# A nanobody against petunia actin-depolymerizing factor 1

The nanobody covered a helix on actin-depolymerizing factor 1 from Petunia hybrida, together with a neighbouring patch formed by strand and loop residues. All structures and outcomes here were computed, not measured: each change reflects how a structure prediction model rated that variant's interface.

Target sequence: MANAASGMAVHDDCKLRFLELKAKRTHRFIVYKIEEKQKQVVVEKIGEPTESYEDFAASLPENECRYAVYDFDFVTAENCQKSRIFFIAWCPDTARVRSKMIYASSKDRFKRELDGIQVELQACDPTEMGLDVIQSRAN

Starting nanobody: QLQLVESGGGLVQAGGSLRLSCTASGSAEFMGWFRQGPGKEREFVAVILLEFGITYYVDSVKGRFTISRDNAKNTLYLQMNSLKSEDTAVYYCAAGESIWDWDTLYWGKGTRVTVSS

Co-folded model of the target and the binder:
Amino acid sequence: MANAASGMAVHDDCKLRFLELKAKRTHRFIVYKIEEKQKQVVVEKIGEPTESYEDFAASLPENECRYAVYDFDFVTAENCQKSRIFFIAWCPDTARVRSKMIYASSKDRFKRELDGIQVELQACDPTEMGLDVIQSRAN
Amino acid sequence: QLQLVESGGGLVQAGGSLRLSCTASGSAEFMGWFRQGPGKEREFVAVILLEFGITYYVDSVKGRFTISRDNAKNTLYLQMNSLKSEDTAVYYCAAGESIWDWDTLYWGKGTRVTVSS
Repeated sequence: MANAASGMAVHDDCKLRFLELKAKRTHRFIVYKIEEKQKQVVVEKIGEPTESYEDFAASLPENECRYAVYDFDFVTAENCQKSRIFFIAWCPDTARVRSKMIYASSKDRFKRELDGIQVELQACDPTEMGLDVIQSRAN
Repeated sequence: QLQLVESGGGLVQAGGSLRLSCTASGSAEFMGWFRQGPGKEREFVAVILLEFGITYYVDSVKGRFTISRDNAKNTLYLQMNSLKSEDTAVYYCAAGESIWDWDTLYWGKGTRVTVSS
């Protein structure tokens, strides 16, 4: 059981599913949601390894904040296959200000529960987390 | 208990600038500005998360207004540039002790801003 500085609890599944993604590579992505009334972050959705980045992006609500992790596979300029685990803070401009503030203030504490994040993105619209941005940040 | 005192309102021509100030008697997790135009409901303008320095604005003021603070003086500012007649309102300073509880905000008395064409 873990607590954020803001008083937010982290549901045990958040870390468990992340470890599965990192160590077993059984999930392409995980979407996390803060349940504001319970002051708790939970797993909302798990993406199968066969889902595309476009499937992941479509799973994020247009006007609500979420955290997510994405296991991105790519080939380096030296023709080596690699992966990077991205943490994505999705906070669209159309989301409620209270929600944006809660996600912003809780982010660093939540990331501490997810050992092994390699790249962090903050996105306010789909273009800030487009595949081109992901590819650019992976190297 | 937290007391907020605004200043800096006044009459200004469209295109002009004003800086509002708000001095707080104590600490908060966030502070912000709201405004109420004639015949309208009070609306959000801008907010700052004091620990993190992260800011949010209503779309109609983005690029024109800047919220900031002076930690030493416990003072919040709103720099208002390129003012429009639509910005005419009473501006209220607000503060919250917790981001999880917006039901108990502290409010100043407000300062009037009038933008003439």

Residues are numbered sequentially along each chain, without an antibody numbering scheme. At the start, the binder's F30, V47, L49, Y56, I99 and W102 surrounded M101 on the target helix, while its F44 and F52 met target V97 and S105, respectively. Binder W100, in CDR3, lay against target M8, I34, E36, K39 and I102 and hydrogen-bonded to the backbone of S6.

## The helix face and the patch beside it

The first variant combined F30->S, L49->W, F52->L and W100->N, and the modelled interface deteriorated sharply. The nanobody adopted another pose: S30 lost target M101, W49 spread across target R98, M101 and I102, and L52 moved to target M8 and K39. N100 touched only target V97. Exchanging two buried-looking aromatic rings for small polar groups probably cost hydrophobic packing, although no single mutation could be blamed.

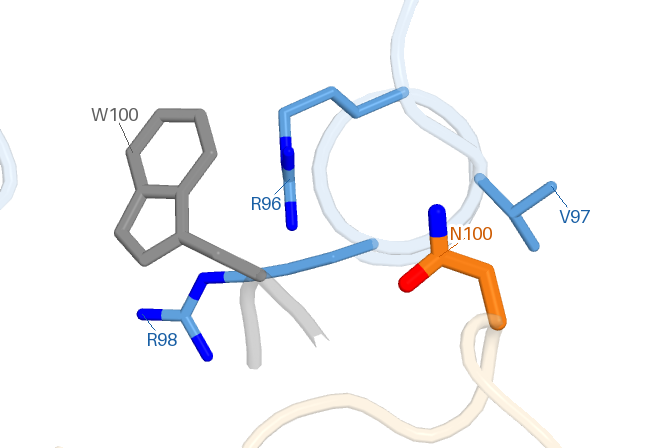
W100->N near target R96, V97 and R98, with the old binder overlaid on the new pose; the old side chain is gray, the new one orange and the target residues blue. Dashes in these pictures mark polar contacts in a single prediction; some don't hold up in repeat predictions, and the text doesn't count them.

With L49->V, F52->H, Y56->W and W100->D, the modelled interface again deteriorated severely. The original residues had covered both the target helix and the adjacent patch, but the variant could not be placed reliably, so its contacts were uninterpretable.

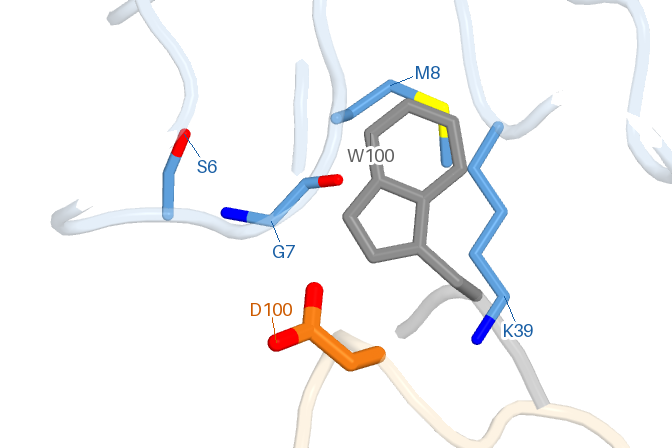
W100->D near target S6, G7, M8 and K39, with the old binder overlaid on the new pose.

W100->Y alone made the modelled interface deteriorate. Tyrosine still reached target E36, K39 and I102, but lost M8, I34 and the hydrogen bond to S6. Its smaller, hydroxyl-tipped ring seemed to cover the nonpolar part of the patch less well, at least in this background.

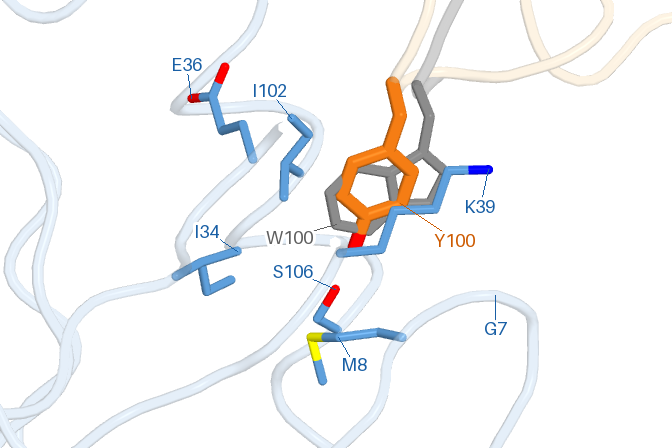
W100->Y among target M8, I34, E36, K39 and I102.

Combining F30->V, V47->I, Y56->Q and W100->T caused a large deterioration in the modelled interface. No dependable pose emerged. The variant had removed rings that lay on target K100, M101 and the patch around M8, a plausible cause. The starting sequence remained the working design.

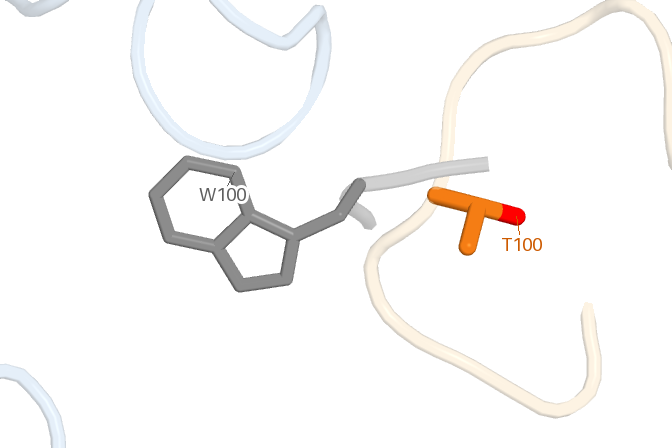
W100->T with the old binder overlaid on the new pose and no target residue near enough to draw.

## Around target M101 and I102

I99->V improved the modelled interface and entered the working design. This CDR3 valine touched target M101 and I102 just as isoleucine had, while neighbouring W100 lost its hydrogen bond to target S6. The shorter branched side chain may have fitted more comfortably against the helix, but the contacts did not explain the gain.

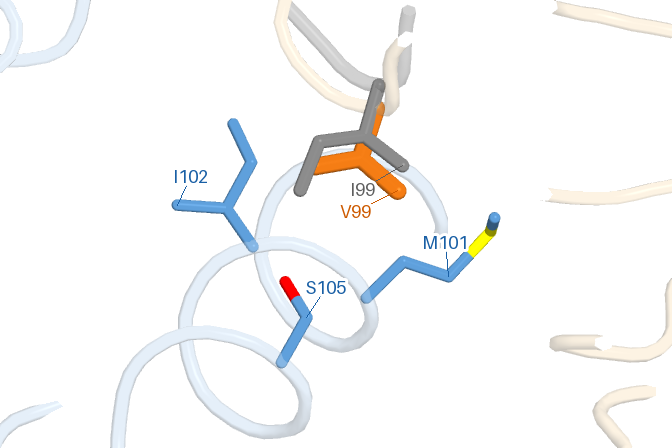
I99->V beside target M101, I102 and S105.

L49->I, in CDR2, left the modelled interface essentially unchanged and was not kept. Either isomer offered target M101 a similar hydrocarbon surface. Binder W100 regained its bond to target S6 and W102 reached target V97, without a net benefit.

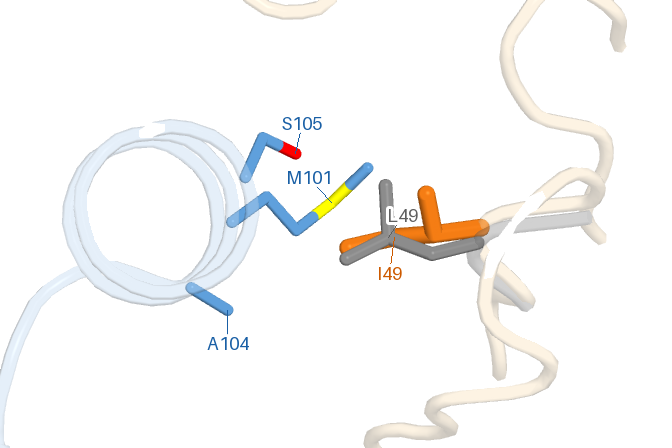
L49->I beside target M101, A104 and S105.

The modelled interface deteriorated greatly with V47->N, E51->Y and W100->Y. In a different pose, N47 hydrogen-bonded to target S105 instead of packing against M101. Y51 bonded to target K37 and K39, and Y100 left the patch, holding only target R98. The new polar contacts apparently could not replace the lost packing.

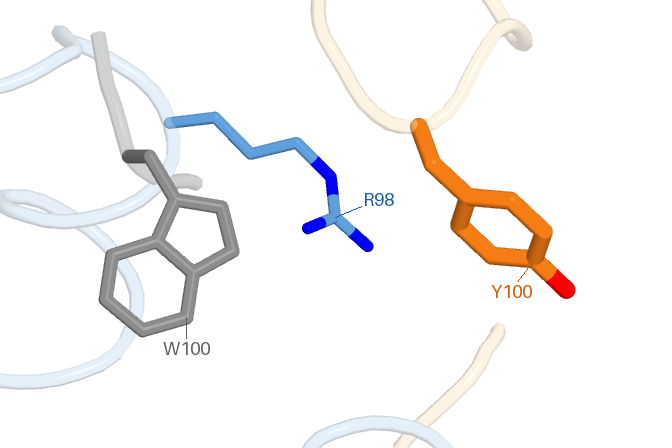
W100->Y near target R98, with the old binder overlaid on the new pose.

After W100->F, the modelled interface held about level. Phenylalanine preserved tryptophan's packing, including target M8 and I34, and its backbone hydrogen bond to target R98. Binder D101 gained a salt bridge to target K39, while Y56 lost its bond to the target K100 backbone. A nonpolar ring thus seemed sufficient here, though the working design retained tryptophan.

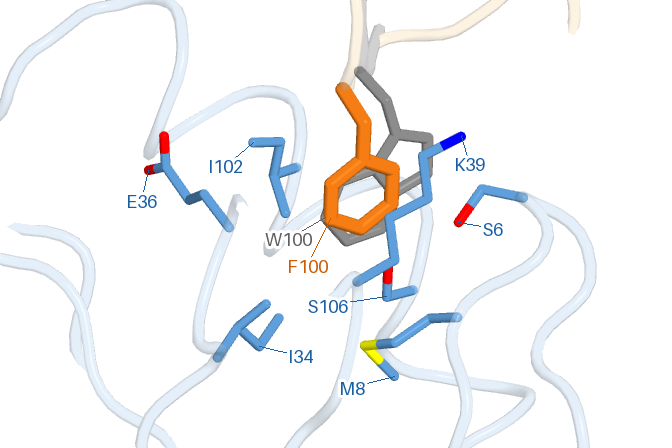
W100->F among target S6, M8, I34, E36, K39 and I102.

When W100->F came with F30->V, V47->I and L49->F, the modelled interface deteriorated drastically, leaving the pose uncertain. Since phenylalanine had been tolerated alone, suspicion fell on the simultaneous reshaping of the side chains around target M101, or on the combination.

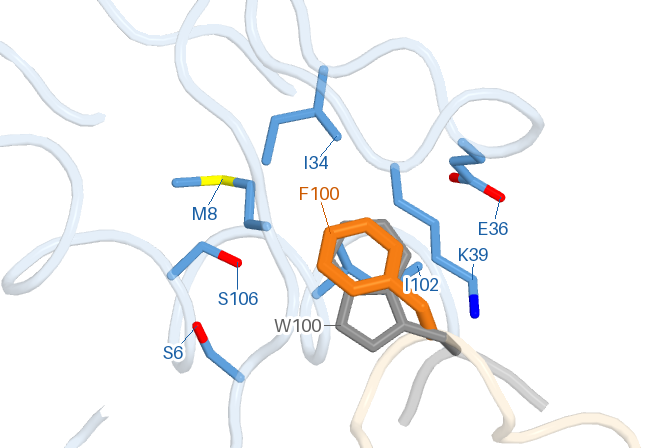
W100->F in the combined variant, with target M8, I34, E36, K39 and I102.

## Target S105 and the CDR3 contacts

Together, the CDR2 mutations L49->I, E51->R and F52->L improved the modelled interface, and all were carried forward. I49 stayed on target M101, R51 grazed target S105 where glutamate had made no lasting contact, and L52 only brushed target A104 and S105. Binder W100 recovered its bond to target S6. Because L49->I had been neutral alone, the gain probably involved position 51 or 52, although their sparse contacts did not show how.

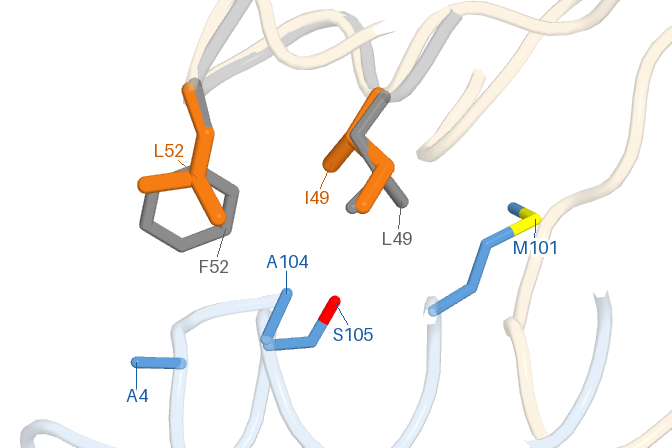
L49->I and F52->L near target A4, M101, A104 and S105.

With W100->A, the modelled interface deteriorated. Alanine retained only target K39 and the backbone bond to R98. The pose shifted, bringing binder A24, S27 and A28 against the target's N-terminus and breaking the bond from Y56 to target K100. A methyl group presumably left too much of the patch uncovered.

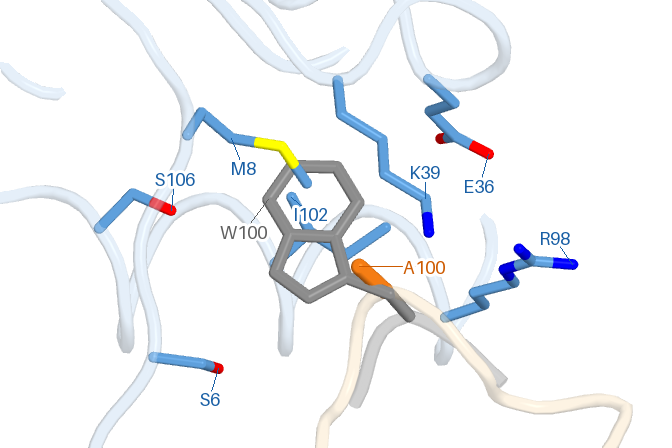
W100->A with target S6, M8, E36, K39, R98 and I102.

F30->A, L50->I, E97->L and T104->D made no appreciable difference to the modelled interface and were set aside. A30 only skimmed target M101, and the other mutated positions had no stable target contact before or after. Binder E29 gained bonds to the backbone of target A4 and A5, while W100 lost its bond to target S6. The ring at position 30 appeared dispensable.

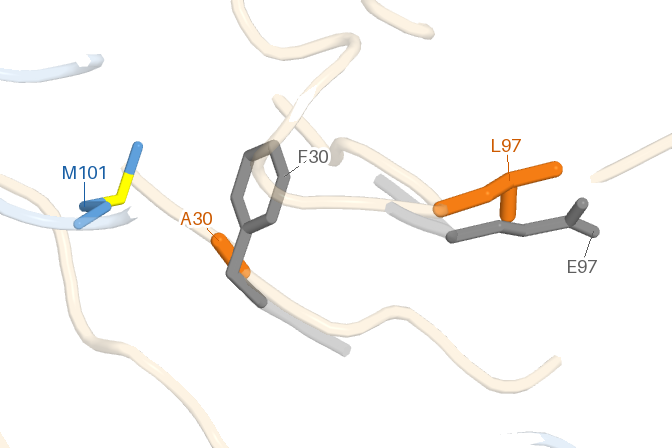
F30->A and E97->L with target M101.

The modelled interface was likewise steady under G96->A, T104->D and L105->P, so the working design stood. None of these CDR3 positions engaged the target directly. Nearby changes may have cancelled out: binder D103 took up contact with target R98 as W102 lost it, and F30 reached target S105 as I49 left target M101.

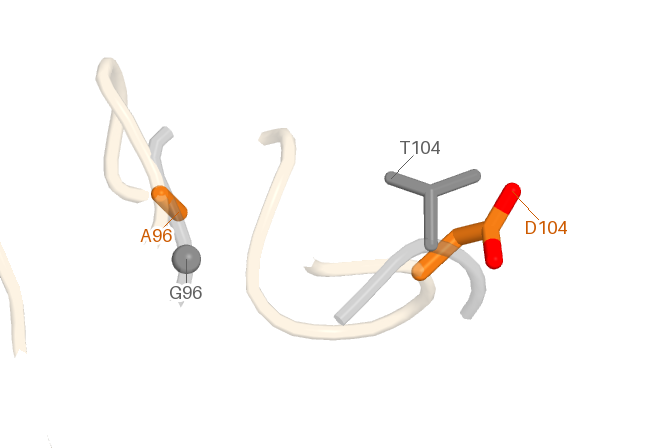
G96->A and T104->D, with no target residue near enough to draw.

W100->E produced a steep deterioration in the modelled interface. Glutamate touched target S6, M8 and K39 and bonded to the G7 backbone, but gave up I34, E36 and I102. A carboxylate was probably a poor match for this partly hydrophobic surface, which already carried an acidic residue.

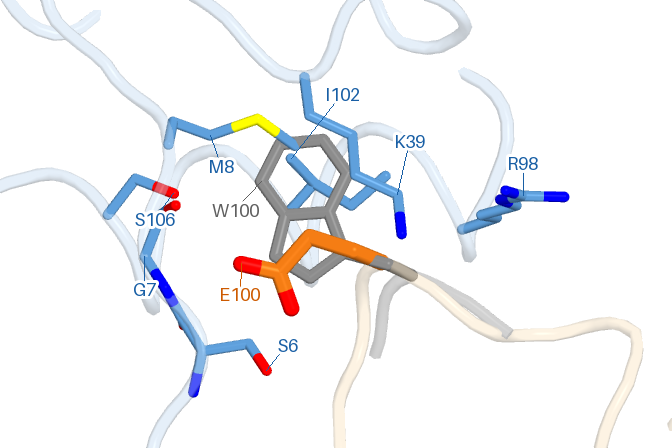
W100->E among target S6, G7, M8, K39, R98 and I102.

A variant carrying L50->I, G96->A and E97->L left the modelled interface much as it was and was not adopted. Neither the old nor the new residues held on to the target. Binder V99 gained target S105 and D103 formed a salt bridge with target R98, while the bond from W100 to target S6 disappeared.

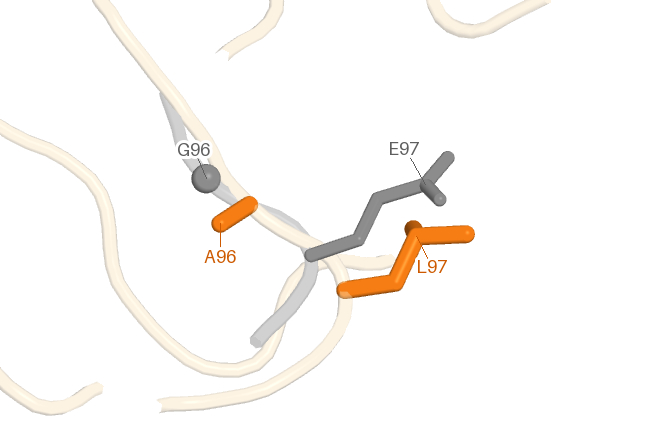
E97->L and G96->A, with no target residue near enough to draw.

## CDR3 and the rim of the interface

L52->M, V99->W and W100->S made the modelled interface deteriorate heavily, and the nanobody had no trustworthy placement. Tryptophan may have crowded the spot where valine had met target M101 and I102, while serine was probably too small to cover the adjacent patch. The variant did not separate these effects.

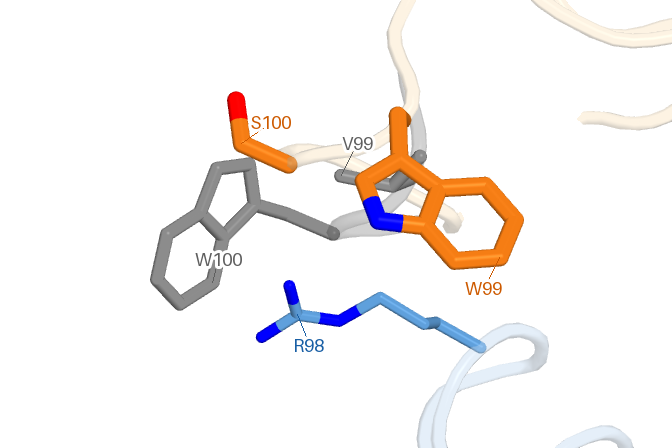
W100->S and V99->W near target R98, with the old binder overlaid on the new pose.

With F30->A, E97->L, T104->D and L105->P, the modelled interface improved, and this became the working design. Alanine maintained contact with target M101, the three CDR3 replacements made no persistent target contact, and binder D103 settled against target R98. Proline might have restrained the loop favourably, but each mutation had also appeared in a neutral variant, so the credit belonged to the combination.

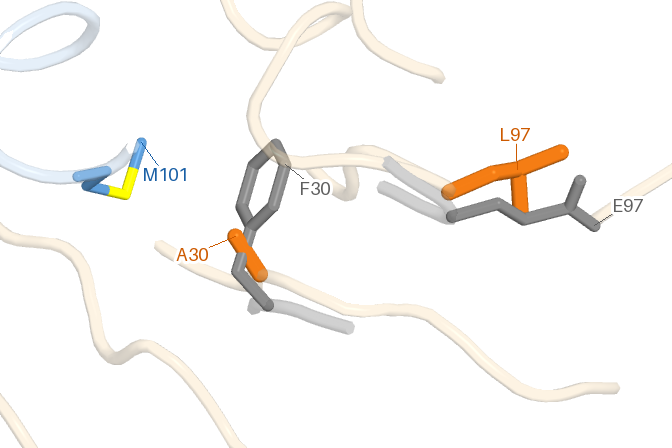
F30->A and E97->L in this combination, with target M101.

R51->E, W100->Y and D101->E left the modelled interface roughly unchanged and were not retained. Position 51 lost its faint contact with target S105, and position 101 remained unengaged. Tyrosine again gave up target S6, M8 and I34, this time without an evident penalty. The contacts did not explain the difference, which suggested that its cost depended on the surrounding sequence.

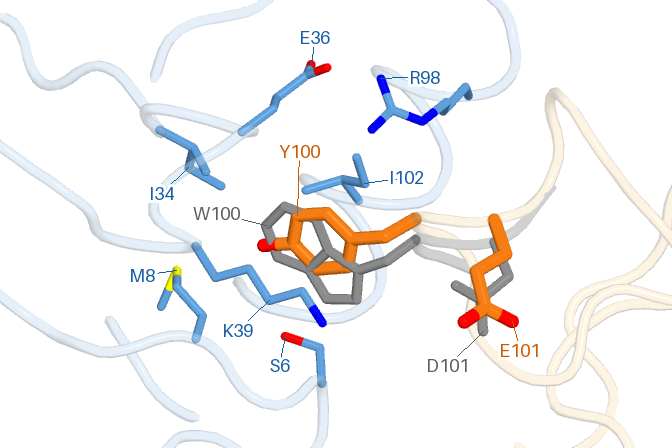
W100->Y and D101->E with target S6, M8, I34, E36, K39, R98 and I102.

Following I54->T, G96->A and D104->N, the modelled interface scarcely moved, and the working design was kept. Threonine dropped a marginal contact with target A104, which binder L52 now met more fully. Positions 96 and 104 still had no lasting partner on the target.

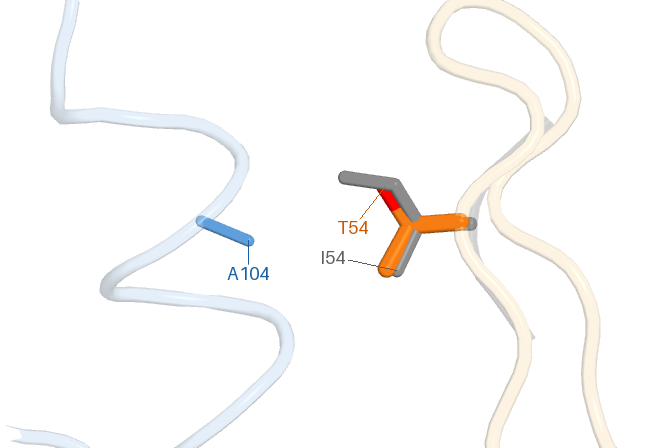
I54->T beside target A104.

## What the target surface asks of a binder

The best design carried F30->A, L49->I, E51->R, F52->L, E97->L, I99->V, T104->D and L105->P. Its modelled interface was confidently predicted and greatly improved over the start.

Final nanobody: QLQLVESGGGLVQAGGSLRLSCTASGSAEAMGWFRQGPGKEREFVAVIILRLGITYYVDSVKGRFTISRDNAKNTLYLQMNSLKSEDTAVYYCAAGLSVWDWDDPYWGKGTRVTVSS

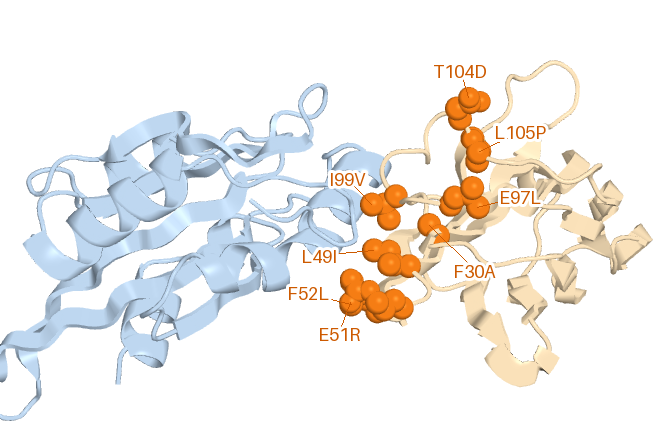
The final complex, with the target pale blue, the binder pale orange and side chains that differ from the start as orange spheres.

The predictions favoured a hydrophobic collar around target M101, formed by binder A30, V47, I49, Y56, V99 and W102. Extra bulk was not required: valine outperformed isoleucine at 99, and alanine sufficed at 30. Along the same helix, binder F44 covered target V97, Y56 bonded to the target K100 backbone, and W102 and D103 met target R98.

At binder position 100, they favoured an aromatic ring spanning target M8, I34, E36, K39 and I102. Tryptophan and phenylalanine served about equally, tyrosine depended on context, and the hydrogen bond to target S6 came and went without tracking the outcome. The predictions argued against small or acidic residues there, and against combining a change at 100 with extensive remodelling of the collar. Rim positions were more permissive, and their gains appeared only in combinations.